# Mutating an antibody Fv against Acinetobacter TerC

A leucine projects from a helix of the Acinetobacter tellurium resistance protein TerC, and the starting antibody Fv gathers light-chain aromatic rings around it. The heavy chain meets a more polar stretch of asparagines, threonine and lysine.

Target sequence: MTYTELQIKLLEMGLSIKDLATLLGMNPNSITNYKSAGIIPLNLAITVTLIANLKKVDLSPEEIINEVKRRHANNLIENN

Starting Fv: VH: QVQLQESGPGLVKPSQTLSLTCSFSGFSLSDSDLRIGWIRQPSGKGLEWLAYIRDDGSTKYNPSLKSRLTISKDTSKNQVSLKITSVTAADTAVYFCAREYIDFFDYWGQGTLVTVSS VL: DIQMTQSTSSLSASVGDRVTITCRASQRIEGALAWYQQKPGKAVKLLIYYARFLQSGVPSRFSGSGSGTDYTLTISSLQQEDFATYFCQQAYSDPDTFGQGTKLEIK

Modelled complex:
């Protein structure tokens, strides 16, 4: 996935770079810096592709991702 | 309401430093993926991108002009400045500042004419 | 650098006409292209970004299309306020580069 493809996919989904960064717990500048390299990391490409496919079947990527974040935070507290 | 306004000297002598200021309102550079860029247009010619600056202070310059350009910001004043050293008649142009969002310039200033003449 | 070419420097048309303005990139740019409108003494206005997305507040008579190296701006029914200079810009690769512009004039 190229940086340009990422931007077009986000535009098609009605999401901003800021929306994606907030959802994934990333700095927006980390995402926009991939423009210089032209290629985005594989894990980010997979994540965006999965988000796009969930939206196609009217599932909420936000609910799924936020549940994963919640469970992760709980695991950190319990393994303290 | 998003607004940008350029201010500059109007007339600059050859070999001097050209200093331009962009004052903006209606947004903060900390909002999303915003950048402030400078673009110039010589009379009867095309547009040339010069530089941009981001909220974190990182900059990018047009490689053909990089040695003569300095872009900086004053976040407390909502201002971005551009300096061009060792100017010649080739630097005579209308200078625009513009906001960049999603790789393109969604809001522009009206431009300020700078003439380099003896 | 990526060169952007607008082969037509001036175009004459009448109110109500369908107008097409073209832009060609020196290499493939994957739709990383914008269209701008410029009028003397006024701020430049973004019309279309990423080849086909309409900027907020821009009339629906404006549309963009194209892929690879060839891109078009279309005005479906020309209005009096649409007489201006139109130019494209690529953002695929630094530095950003612009077409020379196409001036749209009253016939």
């Amino acid at each position: 996935m190229t940086y340009t493809e990422l931007q077009i996919k986000l535009l098609e989904m009605g999401l901003s770079i800021k929306d994606l960064a907030t959802l994934l717990g990333m700095n927006p500048n980390s995402i926009t810096n991939y423009k210089s390299a032209g290629i985005i990391p594989l894990n980010l490409a997979i994540t965006v592709t999965l988000i796009a496919n969930l939206k196609k079947v009217d599932l909420s990527p936000e609910e799924i991702i936020n549940e994963v974040k919640r469970r992760h935070a709980n695991n950190l507290i319990e393994n303290n | 309401q998003v607004q940008l306004q350029e201010s500059g000297p109007g007339l600059v002598k050859p070999s001097q430093t050209l200093s331009l200021t962009c004052s903006f309102s209606g947004f903060s550079l900390s909002d999303s993926d915003l950048r402030i860029g400078w673009i110039r247009q010589p009379s009867g010619k095309g547009l040339e991108w010069l530089a941009y600056i981001r909220d974190d202070g990182s900059t990018k310059y047009n490689p053909s002009l990089k040695s003569r350009l300095t872009i900086s910001k004053d976040t407390s004043k909502n201002q971005v400045s551009l300096k061009i050293t060792s100017v010649t008649a080739a630097d005579t142009a209308v200078y625009f500042c513009a906001r960049e969002y999603i790789d393109f310039f969604d809001y522009w200033g009206q431009g300020t004419l700078v003439t380099v003449s003896s | 650098d990526i060169q952007m070419t607008q082969s037509t420097s001036s175009l004459s048309a009448s109110v109500g006409d369908r107008v097409t303005i073209t832009c060609r990139a020196s290499q493939r740019i994957e739709g990383a292209l914008a269209w701008y409108q410029q009028k003397p003494g006024k701020a430049v206005k973004l019309l279309i970004y990423y080849a086909r997305f309409l900027q907020s507040g821009v009339p629906s008579r404006f549309s963009g299309s194209g892929s690879g190296t060839d891109y078009t701006l279309t005005i479906s029914s020309l209005q009096q306020e649409d007489f201006a200079t139109y130019f494209c810009q690529q953002a695929y690769s630094d530095p950003d580069t612009f077409g020379q512009g196409t001036k749209l004039e009253i016939k």

Every structure and binding outcome here is computed, not measured. Antibody residues carry H: or L: for the heavy or light chain, target residues have no prefix, and numbering is sequential along each chain. Each mutant is built on and compared with the template, the best design so far.

1. The first mutant combines H:D56E, H:E100N, L:F53W and L:D96S. H:Asp56 hydrogen-bonds to Asn29, H:Glu100 has no steady partner, L:Phe53 rests on Leu11, and L:Asp96 grazes Lys35. When these mutations are applied, binding should weaken. The glutamate keeps the Asn29 bond and the tryptophan covers Leu11 and Glu12, but H:Asp33 leaves Thr32 and L:Glu30 nears the like-charged Glu5. The cost may be indirect.

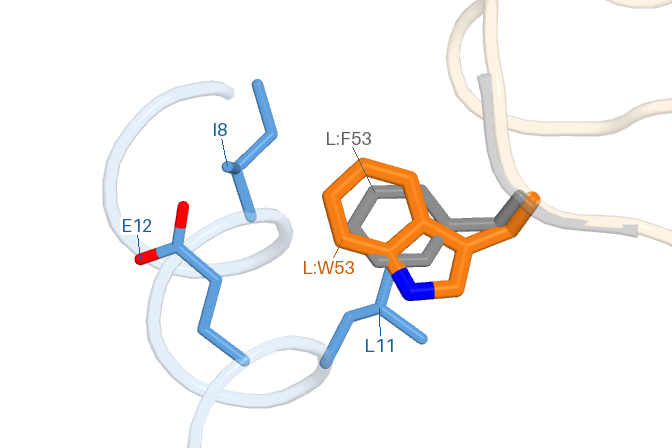
L:F53W beside Ile8, Leu11 and Glu12, with the old side chain gray, the new one orange and target residues blue. Each close-up shows one of several predicted models, with close polar atoms joined by dashes; the text follows the consensus of the predictions, so the two can differ.

2. L:R52K and L:F53L alter an arginine salt-bridged to Glu12 and the ring on Leu11. Bearing both, the Fv is predicted to bind far less strongly. No reliable pose emerges, so charge and hydrophobicity may be insufficient without the original shapes.

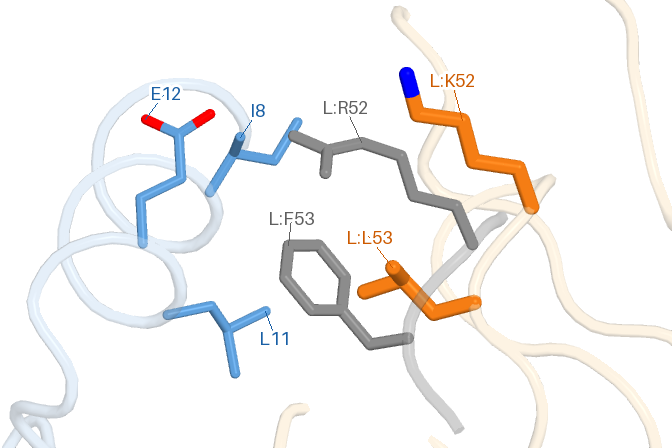
L:F53L and L:R52K near Ile8, Leu11 and Glu12.

3. H:R35Y removes a positive charge near Lys35, while L:Y50L replaces a tyrosine lying across Thr4, Gln7, Ile8 and Leu11. With these installed, the Fv should prove a much inferior binder. It cannot be placed confidently, perhaps because leucine cannot cover the helix as the ring does.

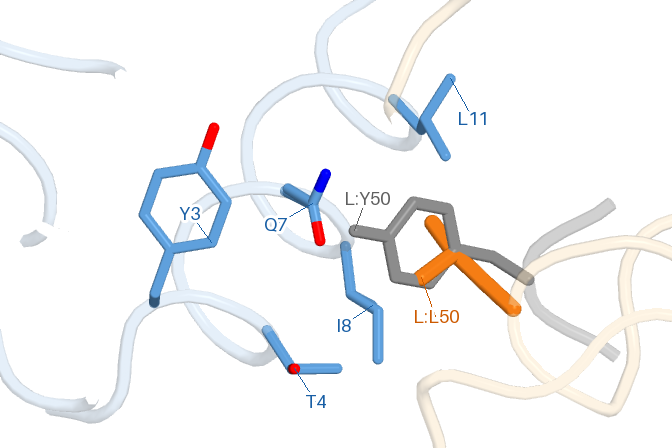
L:Y50L facing Thr4, Gln7, Ile8 and Leu11.

4. H:R54N shortens an arginine hydrogen-bonded to Asn29, Thr32 and Asn33, and L:A91Q extends an alanine with a backbone hydrogen bond to Lys35. Once both are applied, binding is expected to weaken. L:Gln91 adds a side-chain bond to Lys35, but H:Asn54 only brushes Asn29. The lost reach probably outweighs the gain.

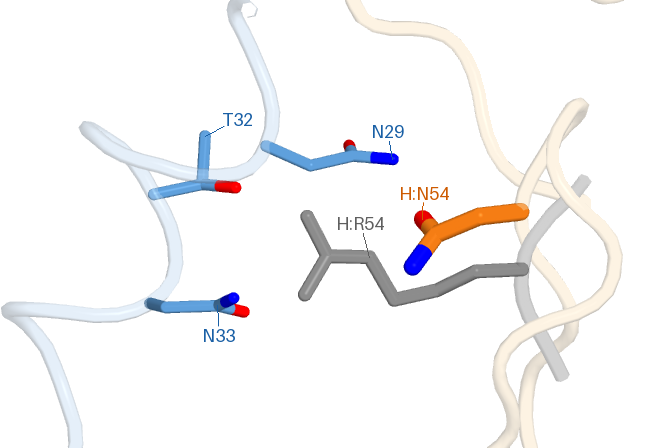
H:R54N beside Asn29, Thr32 and Asn33.

5. H:R35K and L:Y50K put lysines in place of the arginine near Lys35 and the tyrosine spanning Thr4 to Leu11. Bearing these, the Fv should bind much less strongly. The pose is again uncertain. Since H:R35K conserves charge, the missing ring is the likelier cause.

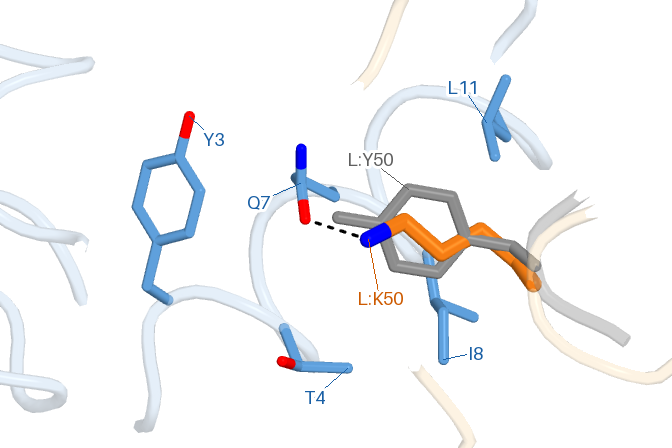
L:Y50K facing Thr4, Gln7, Ile8 and Leu11.

6. Next come H:S32D, H:D33W, H:D103W and L:E30T. H:Ser32 grazes Lys18, H:Asp33 touches Ile17 and Thr32, H:Asp103 bonds to Tyr3 and salt-bridges Lys35, and L:Glu30 engages Thr2 and Thr4. With these installed, the Fv is predicted to be a far poorer binder. There is no dependable complex to inspect, but tryptophan bulk and the lost charge pairing are plausible causes.

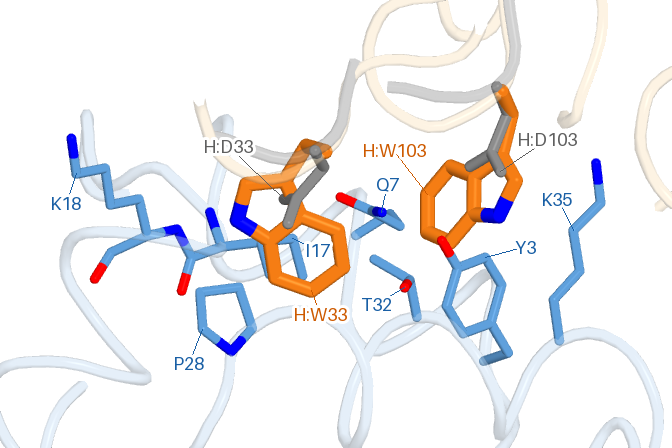
H:D103W and H:D33W laid onto the template's pose, near Tyr3, Ile17, Thr32 and Lys35.

7. H:S32E, L:I29H, L:A32H and L:F53Y change the serine near Lys18, the isoleucine and alanine skimming Thr4, and the ring on Leu11. When they are applied, binding should weaken sharply. No convincing pose results. The histidines may crowd Thr4, though no single mutation can be blamed.

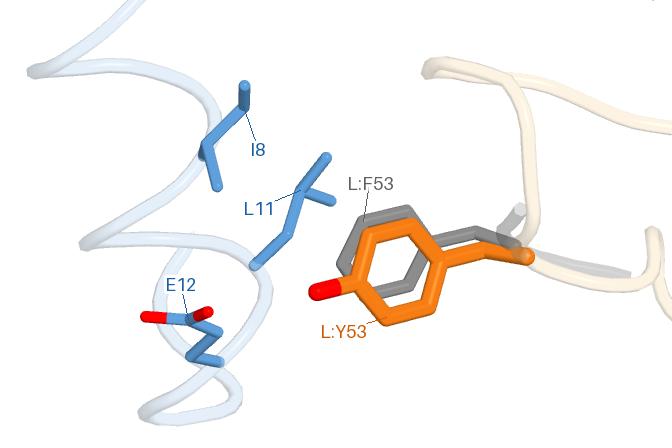
L:F53Y laid onto the template's pose, beside Ile8, Leu11 and Glu12.

8. H:R54M and H:D103N neutralize the arginine serving Asn29, Thr32 and Asn33 and the aspartate serving Tyr3 and Lys35. Bearing both, the modelled Fv binds less strongly. Methionine finds no lasting contact, asparagine touches Lys35 without a salt bridge, and L:Ala91 loses its backbone bond. Similar size apparently cannot replace the polar chemistry.

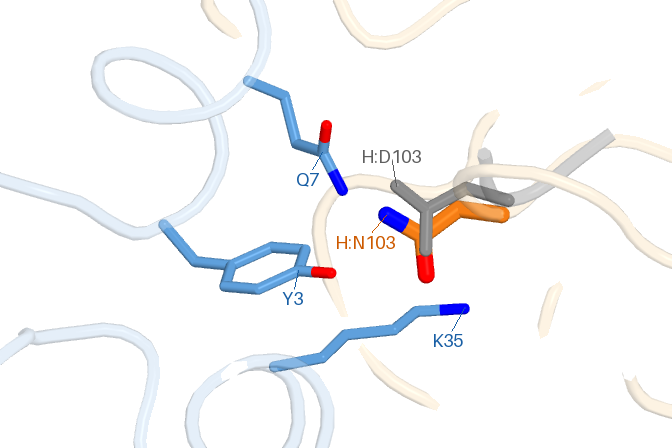
H:D103N with Tyr3, Gln7 and Lys35.

9. H:R54A truncates that same hydrogen-bonding arginine, and L:Y92N replaces a tyrosine glancing off Thr4. With these installed, the Fv should prove an inferior binder. L:Asn92 bonds to Thr4, but H:Ala54 holds nothing and L:Glu30 loses its bond to Thr2. Each replacement of H:Arg54 gives up its bonds, suggesting that its long, donor-rich side chain matters.

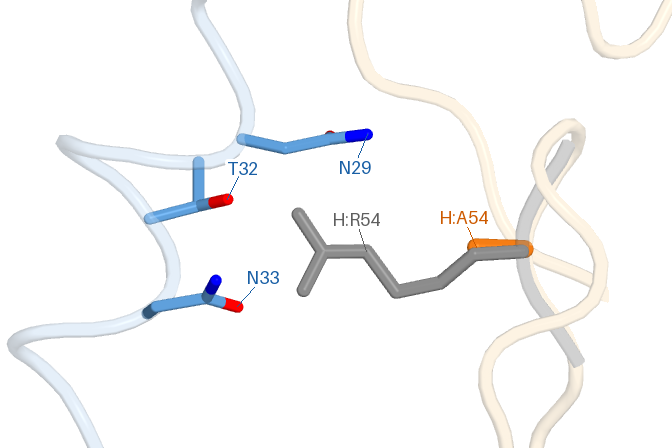
H:R54A beside Asn29, Thr32 and Asn33.

10. H:D33E lengthens the aspartate against Ile17 and Thr32, and H:I102R replaces an isoleucine that scarcely reaches Gln7 and Leu11. When both are applied, binding should strengthen. H:Glu33 lies against Lys18, while H:Arg102 rests on Leu11 and hydrogen-bonds to Gln7 and the Leu15 backbone. Arginine's aliphatic stem and polar tip seem suited to this mixed surface, although either mutation may contribute. This mutant becomes the template.

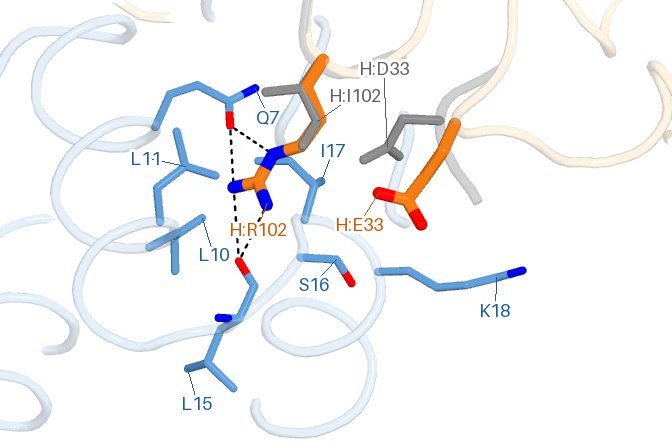
H:I102R and H:D33E among Gln7, Leu11, Leu15, Ile17 and Lys18.

11. H:D55Y replaces an aspartate at the fringe of Asn29, and H:R102I reverts the arginine contacting Gln7, Leu11 and Leu15. Bearing these, the Fv is expected to bind far less strongly. The tyrosine bonds to Asn29, but the isoleucine hardly touches the target, and bonds to Tyr3 and Lys35 lapse elsewhere. This supports a role for H:Arg102 without isolating it.

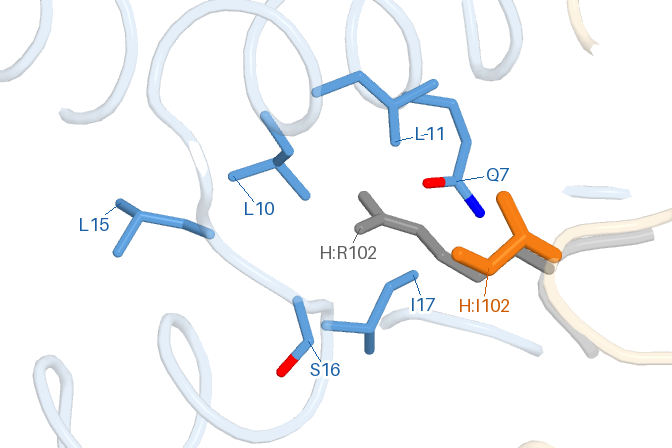
H:R102I near Gln7, Leu11 and Leu15.

12. H:D103H replaces the aspartate now bonded to Tyr3, Gln7 and Lys35, and L:E30S shortens the glutamate on Thr2 and Thr4. With both installed, the Fv should be a markedly inferior binder. Histidine keeps the Tyr3 bond but not the salt bridge, and serine retains only Thr4. L:Asp94 now pairs with Lys35, apparently without making up the loss.

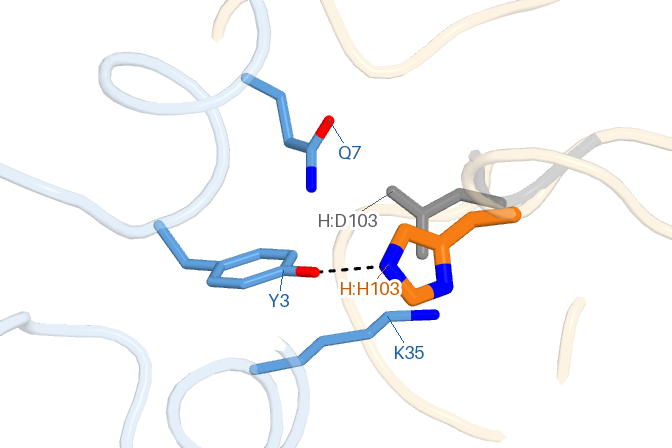
H:D103H with Tyr3, Gln7 and Lys35.

13. H:K60Y and L:D94N change a lysine hydrogen-bonded to Ser36 and an aspartate brushing Lys35. When they are applied, binding should persist about unchanged. The tyrosine skims Asn33, the asparagine sits free, and H:Arg54 loses its Asn29 bond, so the lost contacts look dispensable. The template stays.

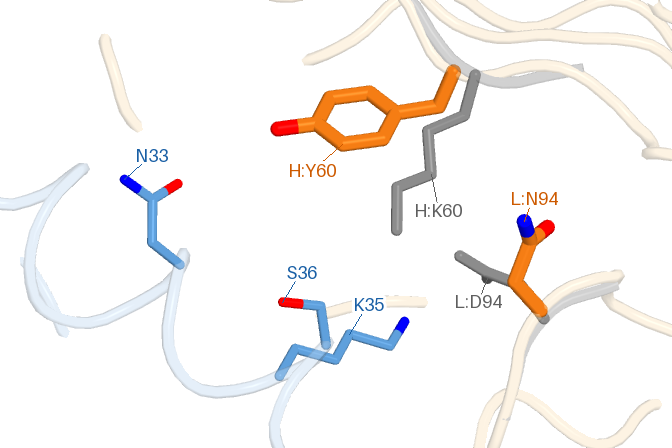
H:K60Y and L:D94N near Asn33, Lys35 and Ser36.

14. H:D103K reverses the charge paired with Lys35, and L:Y50W enlarges the ring spanning Thr4 to Leu11. Bearing both, the Fv is predicted to bind much more weakly. Its placement is uncertain, but repulsion from Lys35 and an ill-fitting indole could each contribute.

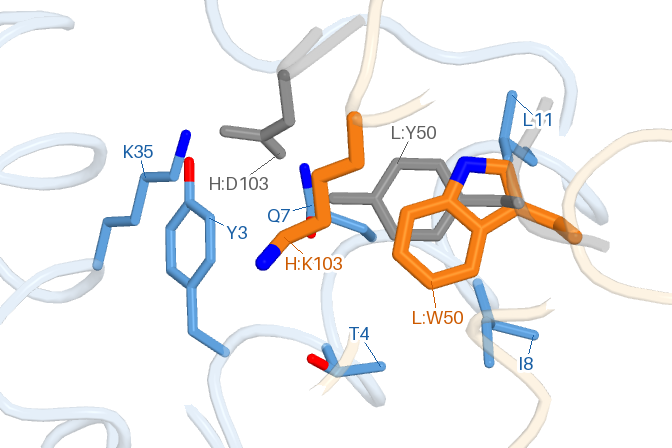
L:Y50W and H:D103K with Thr4, Gln7, Ile8, Leu11 and Lys35.

15. This mutant combines H:S32A, H:S58N, L:A91G and L:S93Q. H:Ser32 now grazes Pro28 and Asn29, L:Ala91 has its backbone bond to Lys35, and the other serines lack steady partners. With these installed, the Fv should prove a superior binder. H:Ala32 settles on Pro28, H:Glu33 on Ile17 and L:Tyr92 on Thr4. L:Gly91 keeps the backbone bond, L:Gln93 brushes Lys35, and H:Asn58 stays free. Closer packing may outweigh the bonds lost from H:Arg54 to Asn29 and Thr32 and from H:Asp103 to Tyr3. All four mutations enter the template.

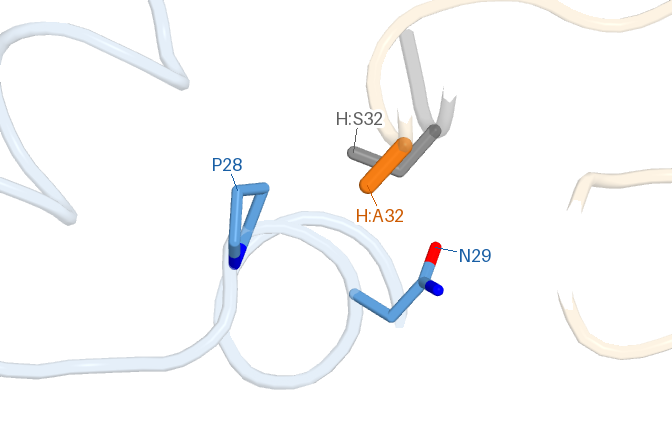
H:S32A beside Pro28 and Asn29.

16. L:Q93T and L:D94I replace residues that only skim Lys35. When both are applied, binding should stay much the same. Neither new side chain holds the target, suggesting that these positions are peripheral, and the template is retained.

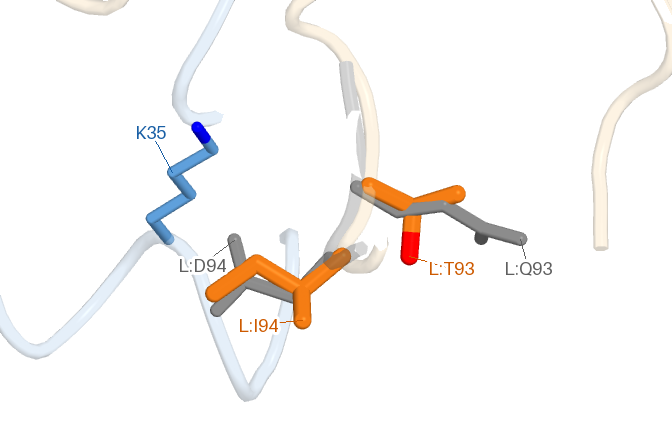
L:Q93T and L:D94I near Lys35.

17. H:R35A, H:D103A, L:Y92F and L:D94E alter, respectively, a faint Thr32 contact, the Lys35 salt bridge, packing against Thr4 and a faint Lys35 contact. Bearing these, the Fv is expected to bind less strongly. H:Ala35 loses touch, the other new side chains only graze the target, and L:Gly91 loses its backbone bond. H:Glu100 takes up a salt bridge to Lys35, which seems an incomplete substitute.

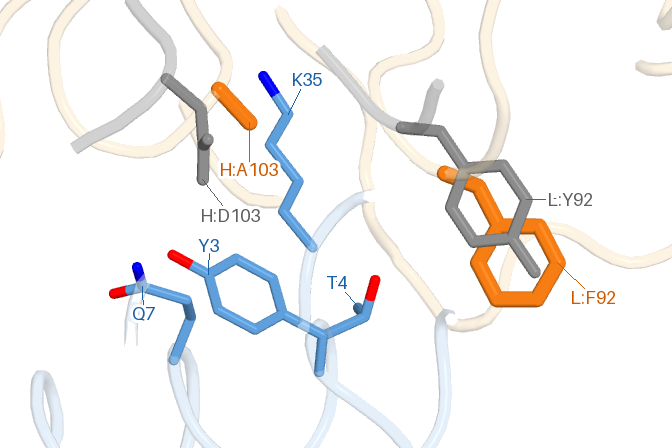
H:D103A and L:Y92F with Tyr3, Thr4, Gln7 and Lys35.

The best design is mutant 15, which carries H:S32A, H:D33E, H:S58N, H:I102R, L:A91G and L:S93Q. Its interface is confidently modelled, and it is predicted to bind far better than the starting Fv.

Final Fv: VH: QVQLQESGPGLVKPSQTLSLTCSFSGFSLSDAELRIGWIRQPSGKGLEWLAYIRDDGNTKYNPSLKSRLTISKDTSKNQVSLKITSVTAADTAVYFCAREYRDFFDYWGQGTLVTVSS VL: DIQMTQSTSSLSASVGDRVTITCRASQRIEGALAWYQQKPGKAVKLLIYYARFLQSGVPSRFSGSGSGTDYTLTISSLQQEDFATYFCQQGYQDPDTFGQGTKLEIK

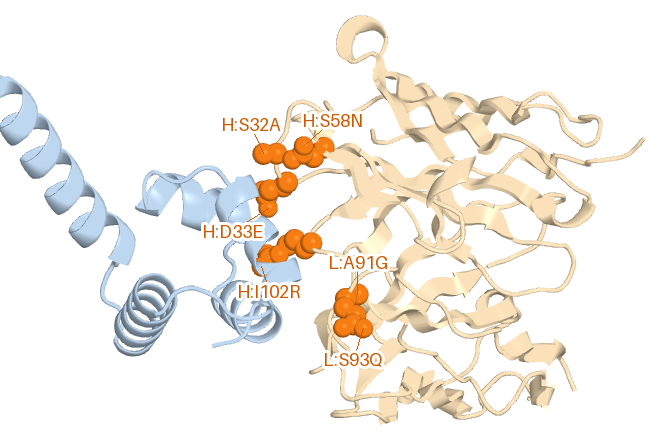
The final complex, with the target pale blue, the Fv pale orange and side chains that differ from the start as orange spheres.

Along the helix bearing Leu11, the predictions favor aromatic cover from L:Tyr49, L:Tyr50 and L:Phe53, flanked by L:Arg52 pairing with Glu12 and L:Glu30 bonding to Thr2. They also favor a long donor, H:Arg102, that crosses Leu11 and bonds to Gln7 and the Leu15 backbone. Elsewhere they prefer an acid, H:Asp103, for Lys35, the reach of H:Arg54 for Asn29 and Asn33, and H:Glu33 to accept backbone hydrogen bonds from Ile17 and Lys18. Small residues, H:Ala32 and L:Gly91, fit beside Pro28 and Lys35.

The predictions disfavor replacing L:Tyr50, L:Phe53 or H:Arg54, even with similar residues, and removing the charge of H:Asp103, especially for something bulky or positive. Because every mutant carries several mutations, these preferences for individual positions remain inferences.